# Substitutions in a nanobody modeled against UPF0251 protein A2168_05600

The target is the bacterial UPF0251 protein A2168_05600.

Target sequence: MPRPRHCRRVARLPEANYYKPRGVPLSVLEEVMLTVDEFEAIRLTDLEGLYQADAAEKMNISRQTLGRILESAHKKIADALVHGKALLIKGGPIEINTEVSENAPPQRFGPGRRGEERGRGRCRRGPRGAGN

Starting nanobody, numbered sequentially along the chain: QVQLQESGGGLVQAGGSLRLSCTTSGLTFNDYVLSWFRQAPGEEREFVGAIMVVVDLTDYADSVKGRFTISRDNAKNTFYLQMNSLKTEDTAVYYCAARRVGPGYDDRLKYYWGQGTQVTVSS

Predicted complex (target, then binder):
Amino acid sequence: MPRPRHCRRVARLPEANYYKPRGVPLSVLEEVMLTVDEFEAIRLTDLEGLYQADAAEKMNISRQTLGRILESAHKKIADALVHGKALLIKGGPIEINTEVSENAPPQRFGPGRRGEERGRGRCRRGPRGAGN
Amino acid sequence: QVQLQESGGGLVQAGGSLRLSCTTSGLTFNDYVLSWFRQAPGEEREFVGAIMVVVDLTDYADSVKGRFTISRDNAKNTFYLQMNSLKTEDTAVYYCAARRVGPGYDDRLKYYWGQGTQVTVSS
Repeated sequence: MPRPRHCRRVARLPEANYYKPRGVPLSVLEEVMLTVDEFEAIRLTDLEGLYQADAAEKMNISRQTLGRILESAHKKIADALVHGKALLIKGGPIEINTEVSENAPPQRFGPGRRGEERGRGRCRRGPRGAGN
Repeated sequence: QVQLQESGGGLVQAGGSLRLSCTTSGLTFNDYVLSWFRQAPGEEREFVGAIMVVVDLTDYADSVKGRFTISRDNAKNTFYLQMNSLKTEDTAVYYCAARRVGPGYDDRLKYYWGQGTQVTVSS
């Protein structure tokens, strides 16, 4: 059996967790789930311009794992934009970086970010050197 | 294992109200889009309304906006369709349905369906 993955460190939960094409009703709207670690990887590398090795260190994951996360994230975002699908940002094997969270302002958006996540395996906390 | 069952259908006078219930098992509401559909005799099944629970987003067909409301009771694993100001054209078999929202399932539109409950609106 695969062992649980180590938690991937993220600075905070996203302030907005849902993006949809305008004018597409829920009856036909498809969703792409972008996990919170995928969102963080995009923020660190594509938005803030960190090298992958530095972003991986901030997320407490290997460079190889970050590469896989970015490949997945880029494909999902492209799929959503090209095919007019919603992006839902939730989940992933994550932990909040408590040093950053203690200094961060409260998130401004409402309870859609407070739902319970059940049925997912928990991740392990602690330092991670390589792989997984 | 996911199961849905409607109740509360029946005969009602035009202008009246009716509440349908959908009792569910084997699902966690936060992971699903919870939906109502209806089918009138000789017509294709049509969307009535839905709630995506994780983001508390509702959507309704234009023909029912302002008259129908979806609500839920997570503790009872039940969601509802409150139908007000009913019209004869609301006569149909009503189905509850659910589809999963989640990773690795993002392009699946697999609905789990109830058995249907008849609503008849007489004038």

All structures and binding outcomes here are predicted from modeled target–binder complexes, not measured.

1. With lysine in place of Val33, in the binder's CDR1, predicted affinity decreases sharply relative to the starting design, which remains the incumbent. Val33 has no steady target contact, yet the mutant cannot be placed reliably on the target. Lost contacts do not explain this, though a long, charged side chain may fit poorly where a small hydrophobic one sits.

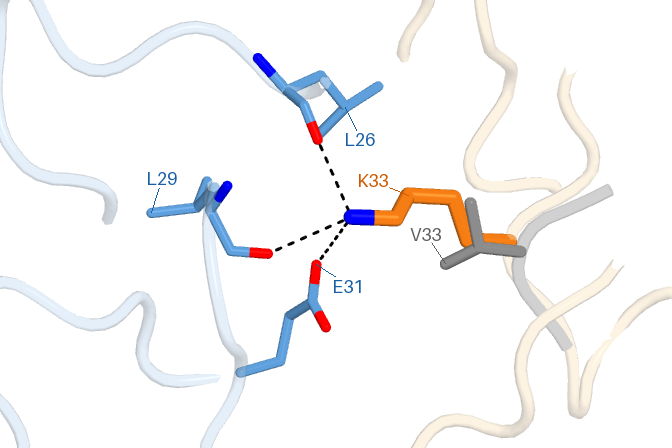
Lysine in place of Val33, with target Leu26, Leu29 and Glu31; close-ups show old side chains in gray, new ones in orange and target residues in blue. Only one of the repeated predictions is pictured each time, with dashes for its possible hydrogen bonds; a bond that most other predictions lack is treated as absent in the text.

2. This mutant changes CDR3, with tryptophan in place of Val101, alanine in place of Pro103 and glycine in place of Tyr111. It is expected to be a much weaker binder and is dropped. The original residues respectively rest against target Glu31, rest against target Met33 and graze target Ser27. The mutant has no dependable binding position. Tryptophan could crowd the interface while the smaller residues give up contact, but these effects cannot be separated.

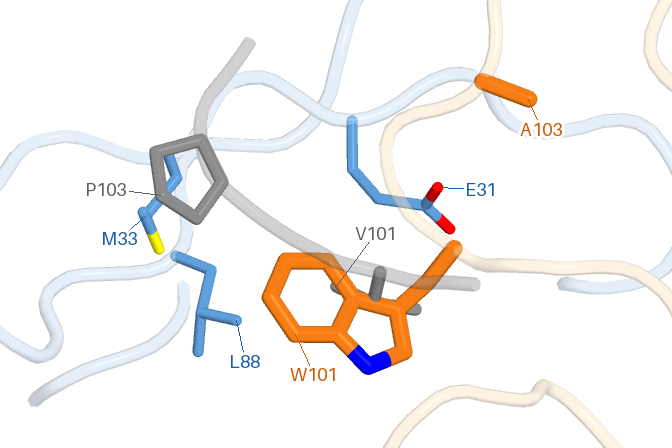
Tryptophan in place of Val101 and alanine in place of Pro103, with target Glu31, Met33 and Leu88.

3. Proline in place of Leu109, in CDR3, leaves predicted binding essentially unchanged, and the incumbent stays. Leucine lies against target Glu30, whereas proline makes no lasting contact. That packing therefore seems to contribute little in this design.

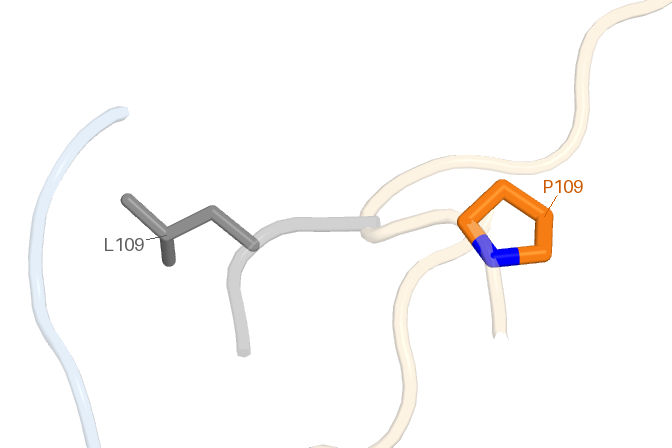
Proline in place of Leu109, with the old binder overlaid on the new pose and no target residue near enough to draw.

4. Glutamate in place of Asp31, serine in place of Asp59 and tyrosine in place of Asp106 give a mutant that scores far below the incumbent in predicted binding. Its placement is uncertain, and it is discarded. Binder Asp31 only brushes target Lys90 and Arg118, and Asp106 has no steady partner. Asp59, in CDR2, sits against target Pro25 and Leu26 and hydrogen-bonds to the Leu26 backbone. The shorter serine might not reach, although this substitution is not tested alone.

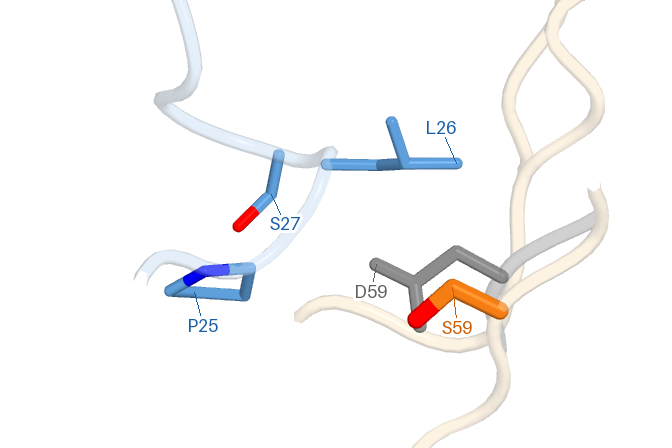
Serine in place of Asp59, with target Pro25, Leu26 and Ser27.

5. With tyrosine in place of Gly102, in CDR3, predicted binding is reduced, so glycine stays. Glycine just grazes target Met33, while tyrosine lies against target Leu88 and hydrogen-bonds to target Lys90. Extra contacts do not guarantee a better design: the loop may need glycine's small size or backbone freedom more than it needs these partners.

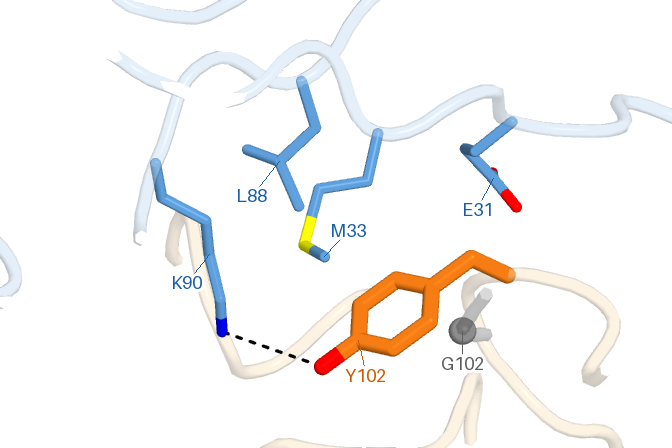
Tyrosine in place of Gly102, with the old binder overlaid on the new pose and target Glu31, Met33, Leu88 and Lys90.

6. Serine in place of Asp106, in CDR3, makes no real difference to predicted affinity and is not adopted. Neither residue touches the target consistently. Binder Leu57 gains contact with target Lys20, but neither this nor removing the negative charge brings a net benefit.

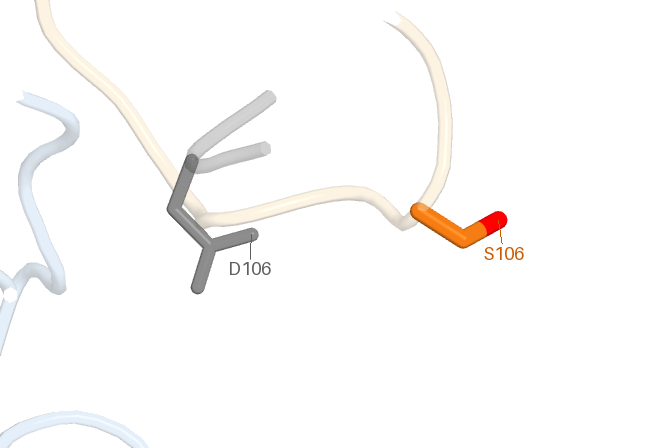
Serine in place of Asp106, with the old binder overlaid on the new pose and no target residue near enough to draw.

7. Predicted affinity decreases with glutamine in place of Asp31, in CDR1, and the incumbent stands. Aspartate lightly touches target Lys90 and Arg118, while glutamine has no steady contact. Both target residues are positively charged, so even a loosely positioned carboxylate may supply an attraction that a neutral amide lacks.

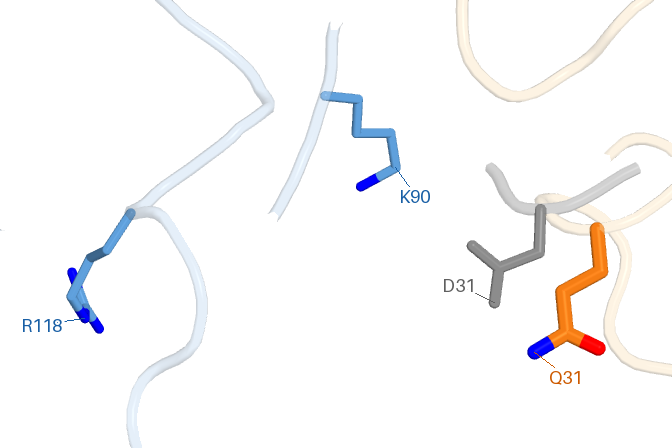
Glutamine in place of Asp31, with target Lys90 and Arg118.

8. Combining serine in place of Asn30, tyrosine in place of Val54 and alanine in place of Asp59 greatly reduces predicted binding. The mutant finds no convincing position on the target and is set aside. Binder Asn30 has no regular contact to lose, but Val54, in CDR2, nestles against target Leu88 and Lys90, where a large ring may not fit. Alanine also cannot make Asp59's side-chain hydrogen bond to target Leu26. Any of these substitutions could contribute.

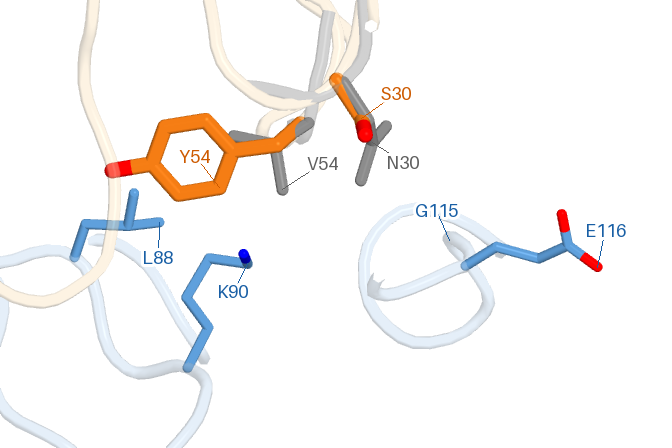
Tyrosine in place of Val54 and serine in place of Asn30, overlaid on the earlier design's pose, with target Leu88, Lys90, Gly115 and Glu116.

9. With isoleucine in place of Asp31, isoleucine in place of Val55 and asparagine in place of Asp106, the nanobody is expected to be a far weaker binder. No reliable complex emerges, and the incumbent is retained. Binder position 31 again loses its charge near target Lys90 and Arg118, and Val55, which rests on target Tyr18, gains bulk. Asp106 has no steady contact. Mutant 7 makes position 31 a suspect without clearing the others.

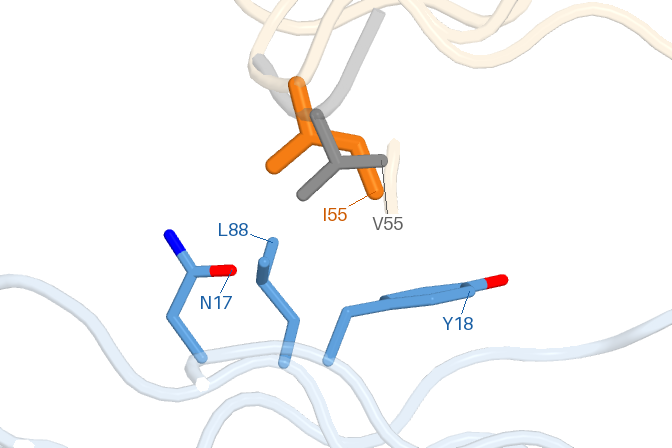
Isoleucine in place of Val55, with target Asn17, Tyr18 and Leu88.

10. Arginine in place of Asp106 improves predicted binding, and this mutant becomes the incumbent. Neither side chain holds a target contact, so the contacts offer no explanation. Since serine here made no difference, removing the acid seems insufficient. A positive charge might help at a distance, as CDR3 lies near target Glu30 and Glu31, or arginine might alter the loop's shape.

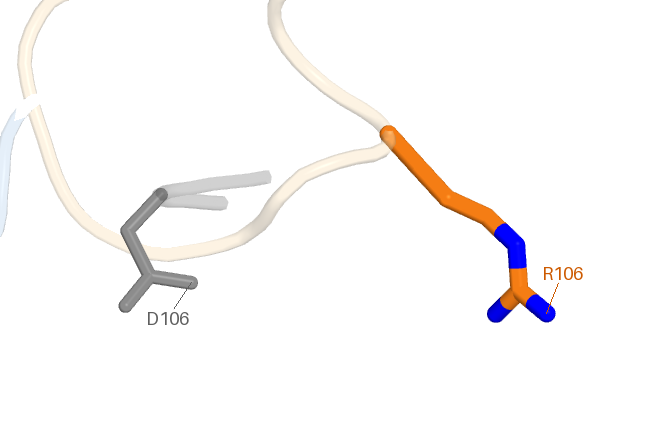
Arginine in place of Asp106, with the old binder overlaid on the new pose and no target residue near enough to draw.

11. With glycine in place of Asp107, predicted affinity increases, and the substitution joins Arg106 in the incumbent. Aspartate has no steady contact and glycine only skims target Glu30, but the surrounding contacts change. The binder's Gly102 backbone now hydrogen-bonds to target Glu31, including its backbone, and the Gly104 backbone bonds to target Glu30. Meanwhile, binder Asp59 loses contact with target Pro25, and binder Pro103 with target Met33. Less negative charge and more flexibility plausibly let CDR3 settle against the glutamates.

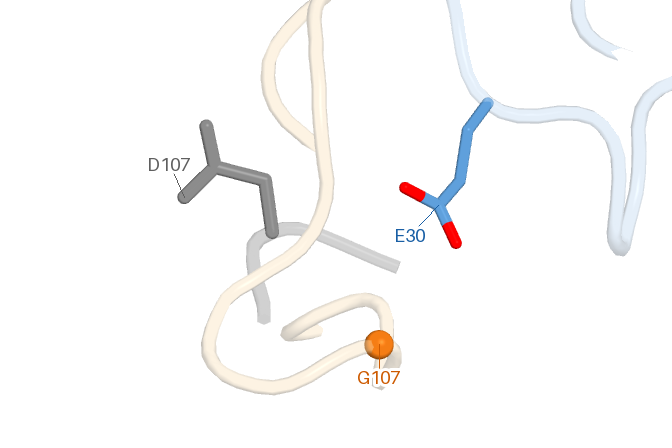
Glycine in place of Asp107, with the old binder overlaid on the new pose and target Glu30.

12. A mutant with arginine in place of Gly102, glycine in place of Pro103 and methionine in place of Tyr111 scores far below the incumbent in predicted binding. Its binding position is unresolved, and it is not kept. In the incumbent, Gly102 bonds to target Glu31, Pro103 grazes target Glu30 and Glu31, and Tyr111 lies against target Ser27 and hydrogen-bonds to its backbone. Methionine lacks tyrosine's hydroxyl, and bulk at position 102 may again be unwelcome, but the cause is not isolated.

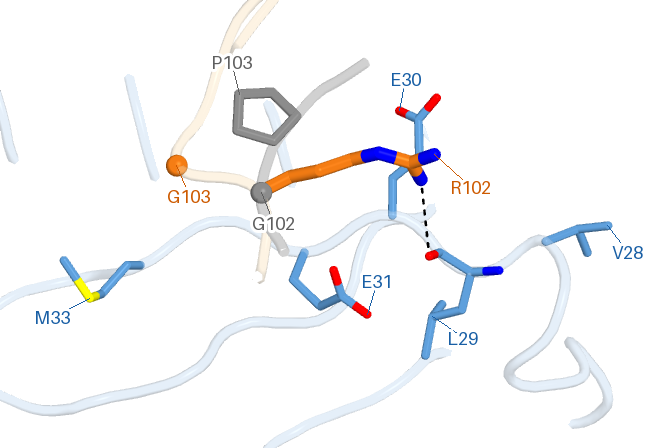
Arginine in place of Gly102 and glycine in place of Pro103, with target Val28, Leu29, Glu30, Glu31 and Met33.

13. Predicted binding is about the same with serine in place of Pro103, so the incumbent holds. Proline's light contact with target Glu30 and Glu31 disappears. Binder Gly102 loses its backbone-to-backbone bond with Glu31 and Gly104 its bond with Glu30, while the backbones of binder Tyr105 and Gly107 gain bonds to Glu30. The loop appears to trade one hydrogen-bonding arrangement for a comparable one.

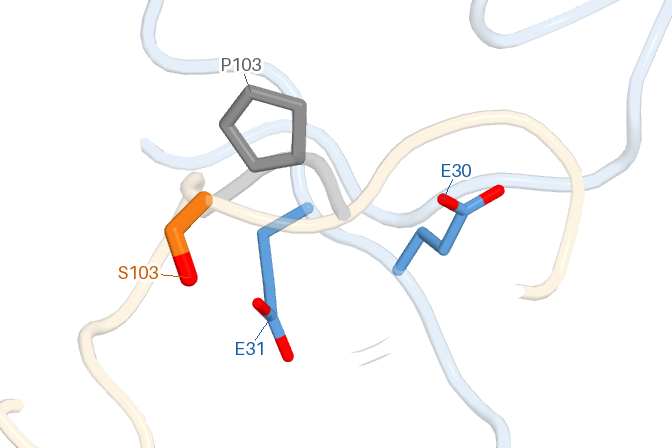
Serine in place of Pro103, with target Glu30 and Glu31.

14. Predicted affinity decreases steeply with proline in place of Val33, serine in place of Gly104 and isoleucine in place of Gly107. The mutant has no trustworthy placement and is dropped. In the incumbent, Val33 now rests against target Leu26, Gly104 bonds through its backbone to target Glu30, and Gly107 skims that glutamate. Replacing the glycines could hinder CDR3's close approach, and proline could distort the backbone at position 33; their shares are unknown.

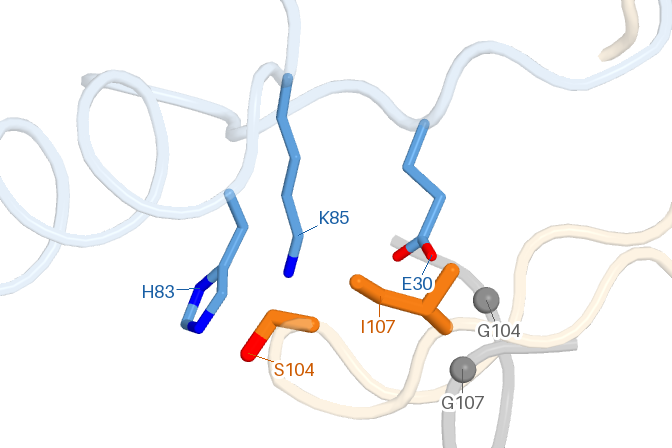
Serine in place of Gly104 and isoleucine in place of Gly107, overlaid on the earlier design's pose, with target Glu30, His83 and Lys85.

15. With isoleucine in place of Val33, serine in place of Pro103 and phenylalanine in place of Leu109, the mutant is expected to be a stronger binder and becomes the incumbent. Leu109 lay against target Val28 and Glu30, and the broader phenylalanine also reaches target Leu29. Ile33 trades valine's packing on target Leu26 for a light touch on target Glu31, and Ser103 has no steady contact.
Elsewhere, binder Asp59 regains target Pro25 and the Gly107 backbone bonds to Glu30. Lost are binder Met52's contact with Glu31, Gly102's backbone-to-backbone bond and Gly104's bond to Glu30. Serine alone was neutral, so the gain probably involves Phe109, Ile33 or the combination.

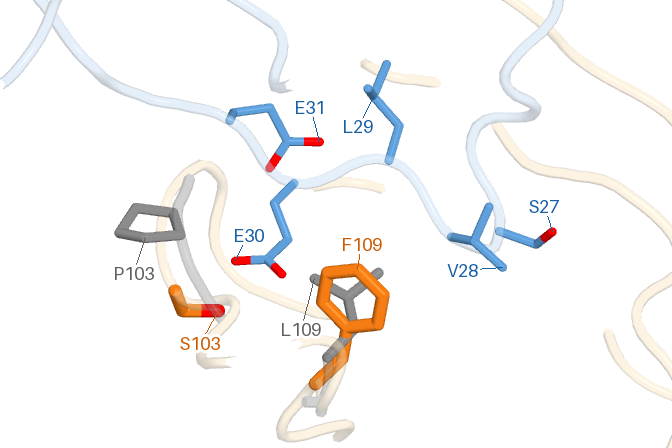
Phenylalanine in place of Leu109 and serine in place of Pro103, with target Ser27, Val28, Leu29, Glu30 and Glu31.

Mutant 15 is the best design overall, carrying Ile33, Ser103, Arg106, Gly107 and Phe109. Its interface is modeled with confidence, and its predicted binding is far above the starting design's.

Final sequence: QVQLQESGGGLVQAGGSLRLSCTTSGLTFNDYILSWFRQAPGEEREFVGAIMVVVDLTDYADSVKGRFTISRDNAKNTFYLQMNSLKTEDTAVYYCAARRVGSGYRGRFKYYWGQGTQVTVSS

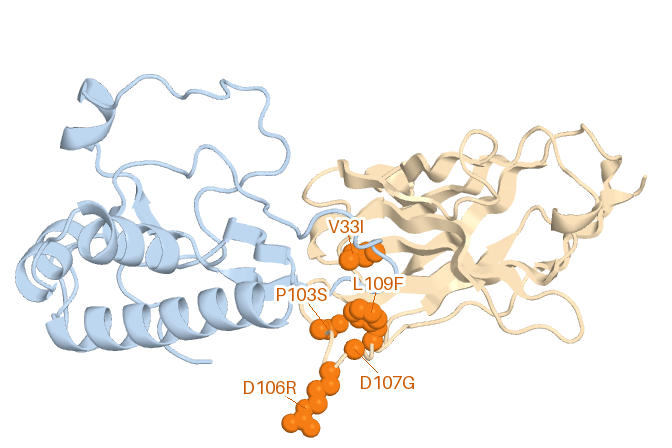
The whole final complex, with the target in pale blue, the binder in pale orange and side chains that differ from the start as orange spheres.

Against this target, the predictions favor a hydrophobic CDR2 face. Binder Met52, Val55 and Leu57 cover target Tyr18, Ala50 and Leu57 meet target Leu26, and Val54 rests on the strand residues Leu88 and Lys90. Framework Phe47 lies against target Ser27. Binder Asp59 hydrogen-bonds to the target's Leu26 backbone, while Arg99 bonds to the Leu26 and Leu29 backbones and forms a salt bridge with target Glu31. These roles come from the modeled structure, as none of these binder positions was changed alone.

In CDR3, the predictions favor glycine at 102 and 107, whose backbones bond to target Glu31 and Glu30, and arginine at 106. The best design also has compact Val101 against target Glu31 and Met33, and aromatic Phe109 across target Val28 to Glu30. Binder Arg100 sits near the like-charged target Arg120, a possible weakness left untested.

The predictions argue for keeping aspartate at binder position 31 and a modest hydrophobic side chain at 33. They argue against lysine at 33, a bulky residue at 102 and an acid at 107, and suggest caution in replacing Asp59, since both mutants lacking it fared poorly, albeit alongside other substitutions.